The target is a zinc-ribbon 15 domain-containing protein from Oscillospiraceae, possibly just one domain of it. The site spans several strands, neighbouring loops and a short helical stretch, and the binder is an antibody Fv. All structures and changes in binding described here were calculated rather than measured.

Target: MFFVGLAGIDGKVDYCGIAKGCSCPGCGGQSPFHVSKQYNCFHLFFLPLKKFHIHYAAVCPQCASIYELGPEKGAQAEAEGVVTISRMDLAPIRR

Starting Fv: VH: QVQLVQSGAEVKKPGESVKVSCKASGYTSSVLAIHWVRQAPGQGLEWMGWIVAHFGNIQYNEKFKGRVTITADKSTSTAYMELSSLRSEDTAVYYCARGLGTMDYWGQGTTVTVSS VL: DIQMTQSPSSLSASVGDRVTITCKASQNIKKFLAWYQQKPGKAPKLLISSADVLQSGVPSRFSGSGSGTDFTLTISSLQPEDFATYFCQQDRSKPFTFGQGTKVEIK

Structure prediction before any mutation:
């Protein structure tokens, strides 16, 4: 059974601390990035069914540029509240 | 250059509702949360909830369950907090603030006075 | 909910003094701790995130330390503009919670 009008994908955001040690590629800013765990939650009618597309994002607080942070560094930030990164740990968000 | 500008002071009677606005400027990304935090006179700070407008993610402090509604309008970069069934203990300054966990920019505050 | 307890509730100090404020979490919050300064009639201002990371534009006389449950804010040489109330905040889990505040007054 499929309820098209009641099916949806919700974006979720959990705070995972900061990523420091790298300037923002977009603006050159030195402020640490804010790290979030972003994922989708698929639901049908009255049932939340699945979390998927789990990834970590790093957001520059000065210019709001968004980067993908790898799963290892993202998980470290989530566990400890802080992680040290380099430019190689940041990728542009593909759309 | 981020600036959060809140609506003006409100005087309310018990049982009424109040809706406070928070307009963000100098910053257009909706992936950071707007938090709502209140401070009663001479008291500490109390987190009420947040919205991450990009994802429509809204979470509340359960202490305010059923009385607080947080919304946002992405087209105007404005967040709103509505508190219903007001009591005298809801007299406070209500702040909006930007951040994901830490709050790096704060609005000027909106004083809400609830008196009979 | 995670309770945050600050010590002392208030203190008196002179310009040039070293000031130490402590914050204790009711459970392990790792480094998910921020410090704020608030002057009368003003919004709080972020000083330190992640226990020990100084916010841009905050004077270097401010520093933070700690991890787990015990955290410290230090002002190495108190200046006239530092007389204010200071709050800690945990951002490990929702609801985010604040300490009750520490008022720093002129002696």
């Amino acid at each position: 059974m499929f309820f098209v009008g009641l099916a949806g994908i919700d974006g979720k955001v959990d705070y995972c601390g900061i990523a420091k040690g790298c300037s923002c590629p977009g603006c050159g800013g030195q402020s640490p990035f804010h790290v979030s765990k972003q994922y989708n939650c698929f639901h049908l009618f009255f049932l939340p069914l699945k979390k998927f597309h789990i990834h970590y994002a790093a957001v520059c607080p000065q210019c709001a540029s968004i980067y993908e942070l790898g799963p290892e560094k993202g998980a470290q930030a989530e566990a400890e509240g802080v992680v040290t990164i380099s430019r190689m740990d940041l990728a542009p968000i593909r759309r | 250059q981020v600036q959060l500008v809140q609506s003006g002071a409100e005087v309310k009677k018990p049982g009424e509702s109040v809706k406070v606005s928070c307009k963000a400027s100098g910053y257009t990304s909706s992936v950071l949360a707007i938090h709502w935090v209140r401070q009663a006179p001479g008291q500490g700070l109390e987190w009420m909830g947040w919205i991450v407008a990009h994802f429509g993610n809204i979470q509340y402090n359960e202490k305010f369950k059923g009385r607080v509604t947080i919304t946002a309008d992405k087209s105007t970069s404005t967040a709103y907090m509505e508190l219903s069934s007001l009591r005298s203990e809801d007299t406070a300054v209500y702040y909006c603030a930007r951040g994901l966990g830490t709050m790096d920019y704060w609005g000027q505050g909106t004083t809400v006075t609830v008196s009979s | 909910d995670i309770q945050m307890t600050q010590s002392p509730s208030s203190l008196s100090a002179s310009v040039g003094d070293r000031v130490t404020i402590t914050c204790k979490a009711s459970q392990n919050i790792k480094k998910f701790l921020a410090w704020y300064q608030q002057k009368p009639g003003k919004a709080p201002k972020l000083l330190i995130s992640s226990a020990d990371v100084l916010q841009s534009g905050v004077p270097s006389r401010f520093s933070g330390s700690g991890s787990g449950t015990d955290f410290t804010l230090t002002i190495s040489s108190l200046q006239p503009e530092d007389f204010a109330t200071y709050f800690c905040q945990q951002d490990r889990s929702k609801p985010f919670t604040f300490g009750q505040g520490t008022k720093v007054e002129i002696k």

Numbering runs sequentially along each chain. At the start, the heavy chain lay against target Val13, Tyr15, His34 and the Val59 to Ile66 region, while the light chain covered Tyr15, Ile18 and Glu78 to Gly81. Each mutant was compared with the parent sequence, meaning the best design up to that point.

Heavy-chain His54Ala + light-chain Lys94Ser shortened two residues, in CDR-H2 and CDR-L3, that only grazed target Arg95 and Val13, respectively. The result was a large predicted loss. No reliable binding mode emerged, which such faint contacts do not explain.

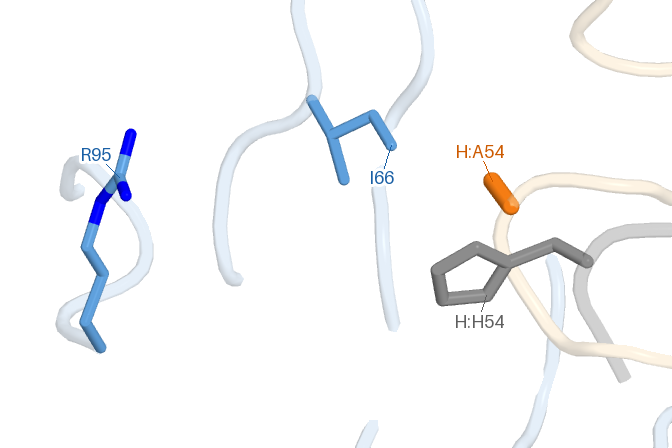
Heavy-chain His54Ala near target Ile66 and Arg95, with the old side chain gray, the new one orange and target residues blue. The close-ups each come from a single predicted structure, whose polar contacts are dashed; only those that persist from model to model count as bonds in the text.

In heavy-chain Ser29Val + Gly101Trp, the CDR-H1 serine had rested on target Ala64 and the CDR-H3 glycine had brushed Tyr15. Computed binding fell sharply, and the Fv could not be placed with confidence. Tryptophan may not fit where glycine sat, though the valine could also have contributed.

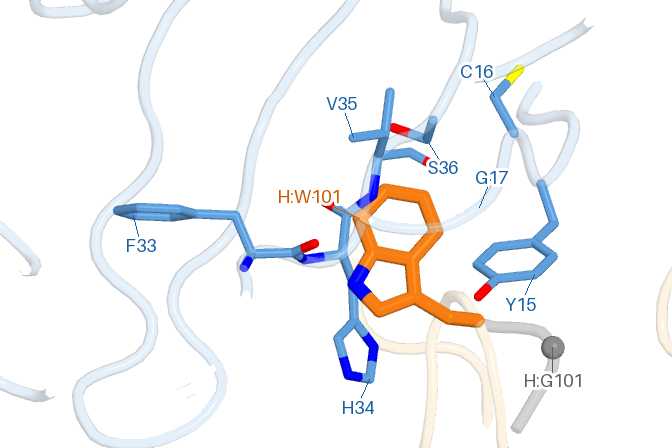
Heavy-chain Gly101Trp overlaid on the parent pose, near target Tyr15 to Gly17 and Phe33 to Ser36.

Light-chain Ser50Glu + Asp91Ile replaced a CDR-L2 serine that touched target Ile18 and hydrogen-bonded to the Gly81 backbone, and a CDR-L3 aspartate lying against Tyr15. The calculation disfavored the pair. Glu50 contacted Ile18 and Val82 and bonded to Tyr15 instead of Gly81, while Ile91 stayed on Tyr15. Losing the backbone bond may have been the cost.

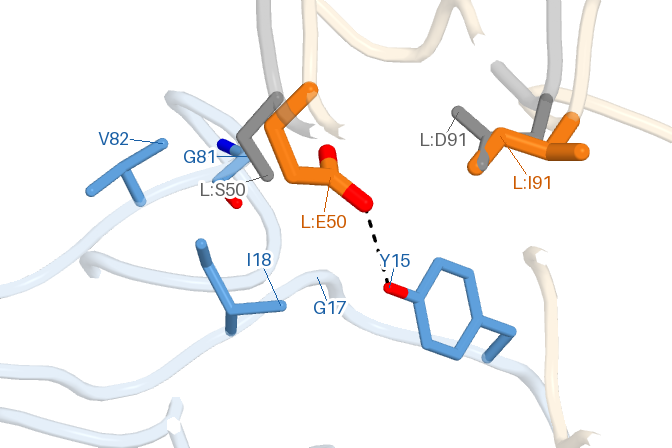
Light-chain Ser50Glu + Asp91Ile with target Tyr15, Ile18, Gly81 and Val82.

Heavy-chain Gly101Ser, on its own, added a small side chain at the edge of target Tyr15. Predicted binding dropped steeply, leaving no dependable pose. Since even serine had this effect, the loop probably needs either the empty space or a backbone conformation that only glycine adopts easily.

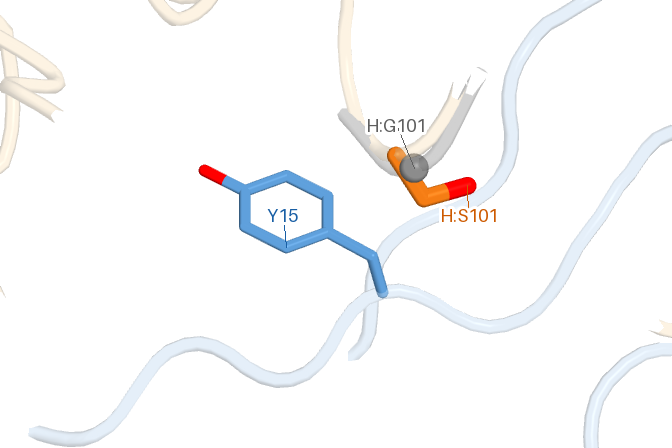
Heavy-chain Gly101Ser beside target Tyr15.

Heavy-chain Trp50Arg + Asp104Glu changed a CDR-H2 tryptophan skimming target Val13 and a CDR-H3 aspartate skimming His34 and Pro61. Computed binding went down. Glu104 reached both residues and hydrogen-bonded to His34, and heavy-chain Ser29 gained a bond to the Ala64 backbone. However, Arg50 barely engaged the target, and heavy-chain Leu32 left Val59. Removing the tryptophan may have unsettled the surrounding loops.

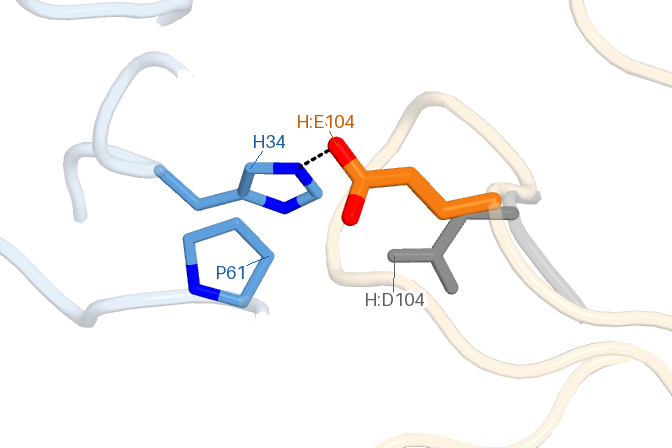
Heavy-chain Asp104Glu with target His34 and Pro61.

Heavy-chain Gly101Leu put a branched hydrophobic group in place of the glycine bordering target Tyr15. This was strongly disfavored by the calculation, which found no convincing complex. With polar serine and nonpolar leucine faring alike, having any side chain here seemed to be the problem.

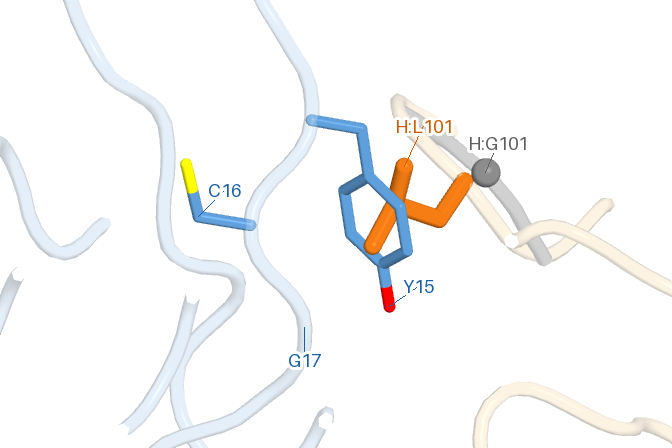
Heavy-chain Gly101Leu overlaid on the parent pose, beside target Tyr15, Cys16 and Gly17.

Heavy-chain Ser30Asp + light-chain Ser49Pro involved a CDR-H1 serine with no lasting target contact and a framework serine just reaching target Ile18. The pair gave a predicted gain and became the parent sequence. The contacts at both positions were unchanged and offer no explanation, although proline might have stiffened the approach to CDR-L2.

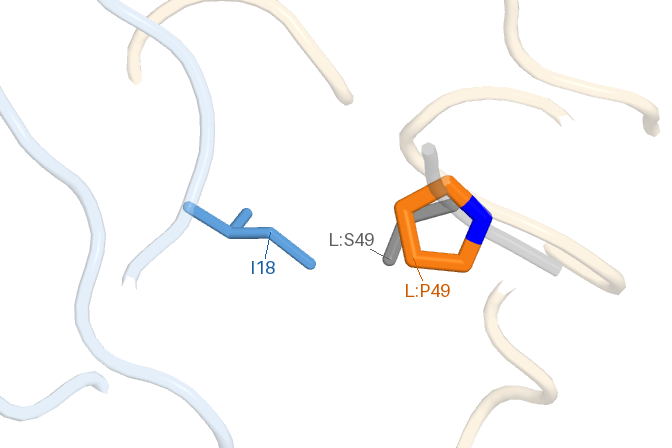
Light-chain Ser49Pro next to target Ile18.

Heavy-chain Gly101Asn + light-chain Pro49Thr altered residues in marginal contact with target Tyr15 and Ile18, respectively. A large predicted loss followed, with no trustworthy pose. Replacing the glycine alone had done as much before, so this said little about threonine.

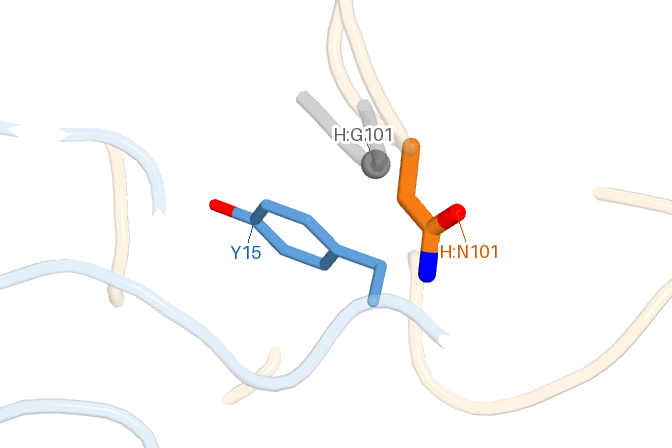
Heavy-chain Gly101Asn beside target Tyr15.

Heavy-chain Tyr27His + light-chain Lys30Arg exchanged a CDR-H1 tyrosine lying across target Gln62, Cys63 and Ala64, and a CDR-L1 lysine against Glu80. Computed binding went up, and both substitutions were carried forward. His27 kept Gln62 and Cys63, while Arg30 formed a salt bridge with Glu80. Heavy-chain Asp104 gained a hydrogen bond to target His34, and light-chain Arg92 lost one to the Glu78 backbone. The salt bridge may have helped, but neither substitution was tested alone.

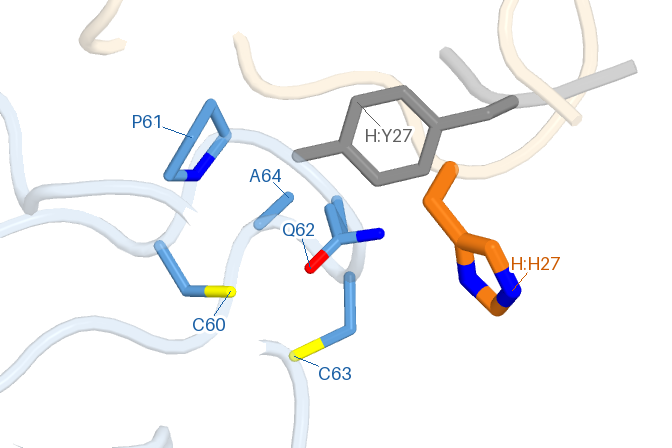
Heavy-chain Tyr27His along target Cys60 to Ala64.

Heavy-chain Arg98Tyr replaced a CDR-H3 arginine that lay against target Pro61 and hydrogen-bonded to its backbone. The calculation favored it, making this the new parent sequence. Tyr98 kept the packing without the bond, while heavy-chain Asp104 settled onto Pro61 and heavy-chain Val31 regained target Val59. Aromatic rings pack well against proline, which plausibly outweighed the lost bond.

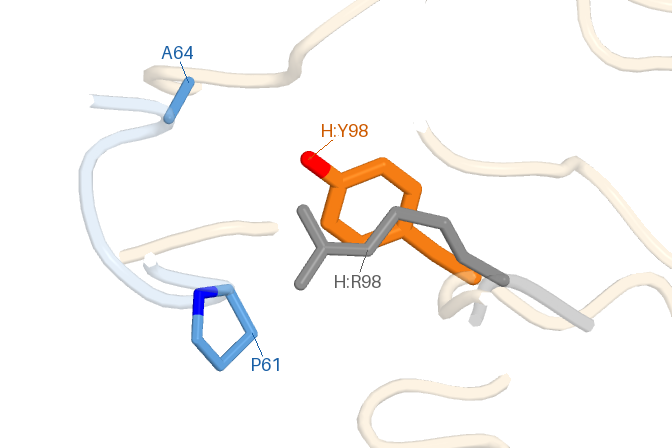
Heavy-chain Arg98Tyr with target Pro61 and Ala64.

Light-chain Arg30Lys + Pro49Ser restored two starting residues, where arginine and proline now packed against target Glu80 and Ile18. Predicted binding fell a long way. Lys30 kept Glu80 and bonded to the Ala79 backbone, but Ser49 only brushed Ile18 and Pro32, and light-chain Lys31 lost target Val82. Looser packing may be responsible, and at least one of the two replaced residues evidently mattered.

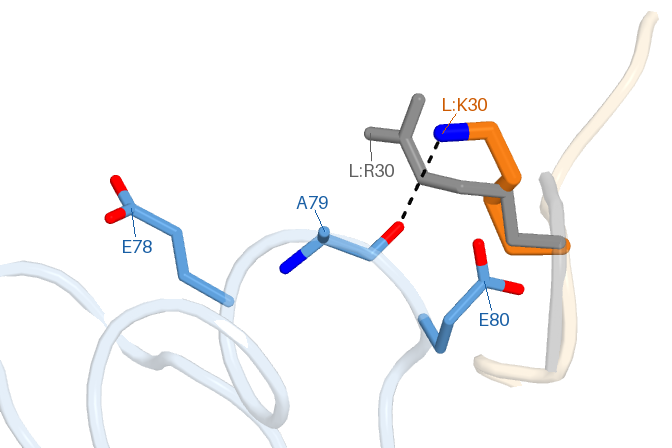
Light-chain Arg30Lys beside target Glu78, Ala79 and Glu80.

Heavy-chain Leu32Tyr + light-chain Asp91Gly enlarged a CDR-H1 residue touching target His34 and Val59 and removed a side chain touching Tyr15. The outcome was a predicted loss. Tyr32 added Pro61 and a bond to the Val59 backbone, but Gly91 hardly reached Tyr15, and heavy-chain contacts with target Val13 and Ile66 were lost. The larger ring may have shifted the heavy chain, or glycine may have left a gap.

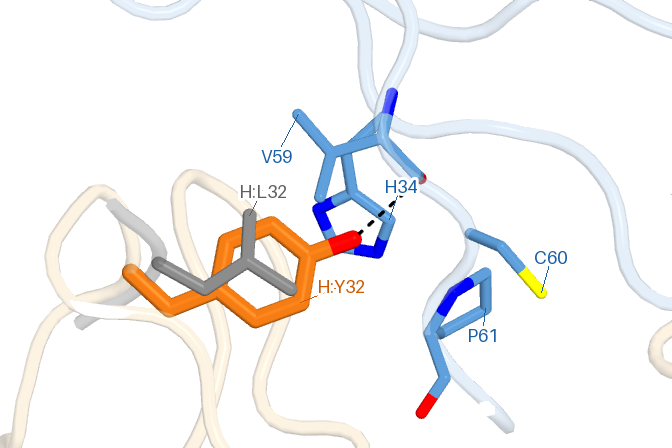
Heavy-chain Leu32Tyr with target His34, Val59 and Pro61.

Heavy-chain Asn57Trp swapped a CDR-H2 asparagine resting on target Val13 for a large aromatic. Computed binding declined. Trp57 still touched Val13, but heavy-chain Val52 no longer did, suggesting that the ring displaced its neighbour's contact.

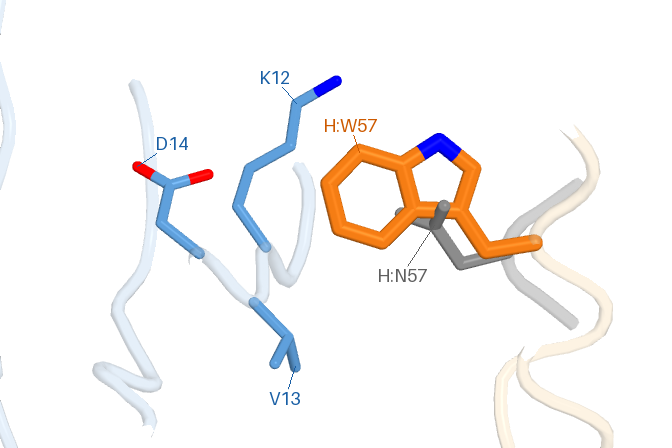
Heavy-chain Asn57Trp beside target Lys12, Val13 and Asp14.

Heavy-chain Val31Ile + light-chain Asp91Gln lengthened a CDR-H1 residue on target Val59 and Ile66 and the CDR-L3 residue on Tyr15. Predicted binding was about the same, and the parent sequence was kept. Both new residues retained those partners, so the positions appear somewhat tolerant. New hydrogen bonds from heavy-chain Asn57 and Thr102 brought no net benefit.

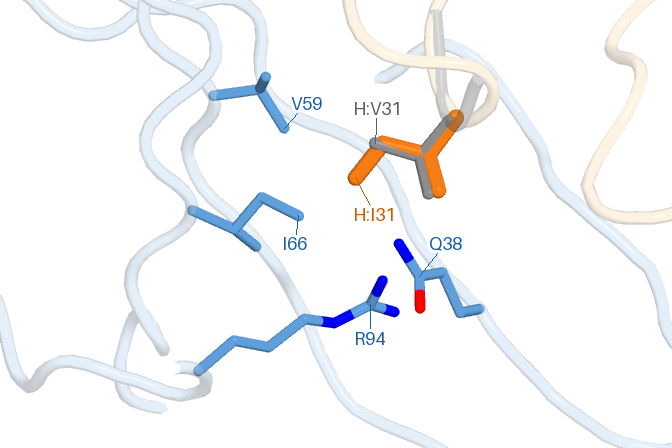
Heavy-chain Val31Ile among target Gln38, Val59, Ile66 and Arg94.

Heavy-chain Asp30Tyr + light-chain Arg30Met changed an aspartate that had no stable target contact and the arginine against target Glu80. The calculation was essentially indifferent, and neither was adopted. Tyr30 also stayed clear of the target, while Met30 packed on Glu80. Unless the effects cancelled, packing matters more than charge there, which points tentatively to light-chain Pro49 as the important residue in the earlier reversion.

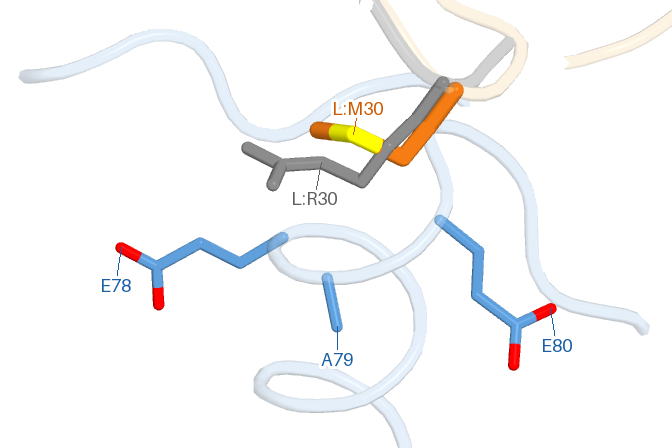
Light-chain Arg30Met beside target Glu78, Ala79 and Glu80.

The best design overall carried heavy-chain Tyr27His + Ser30Asp + Arg98Tyr and light-chain Lys30Arg + Ser49Pro. It showed a large predicted gain over the start, with a confidently modelled interface.

Final Fv: VH: QVQLVQSGAEVKKPGESVKVSCKASGHTSDVLAIHWVRQAPGQGLEWMGWIVAHFGNIQYNEKFKGRVTITADKSTSTAYMELSSLRSEDTAVYYCAYGLGTMDYWGQGTTVTVSS VL: DIQMTQSPSSLSASVGDRVTITCKASQNIRKFLAWYQQKPGKAPKLLIPSADVLQSGVPSRFSGSGSGTDFTLTISSLQPEDFATYFCQQDRSKPFTFGQGTKVEIK

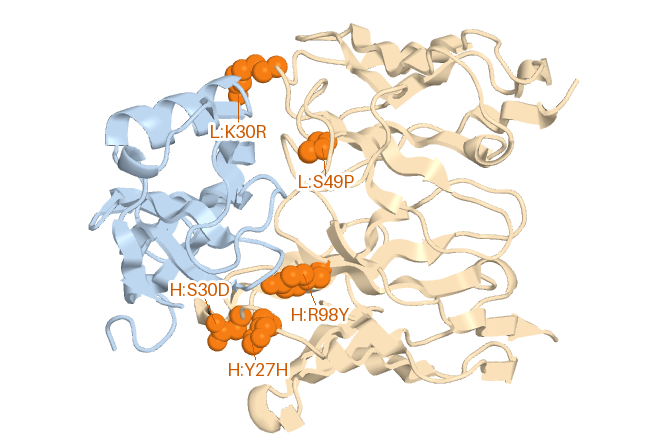
The final complex, with the target pale blue, the Fv pale orange and side chains that differ from the start as orange spheres.

For this target, the predictions favor close packing over extra hydrogen bonds. On the heavy chain, that means tyrosine at 98 against target Pro61, aliphatic residues at 31 and 32 over Val59, and Leu100 against Tyr15 and His34, with Asp104 bonding to His34. Heavy-chain Val52, Phe55 and Asn57 share target Val13.

On the light chain, the favored design has Pro49, Ser50 and Val53 around target Ile18, Phe32 across Tyr15 and Glu80, and a long side chain such as arginine or methionine at 30. Light-chain Lys31 and Ser50 bond to the target backbone at Glu80 and Gly81, and aspartate or glutamine at light-chain 91 covers Tyr15.

The calculations argue most clearly against replacing heavy-chain Gly101, and also against tryptophan at heavy-chain 57. Changes to heavy-chain Trp50, His54 and Leu32 and light-chain Ser50 and Lys94 call for caution, though each was disfavored only as part of a pair.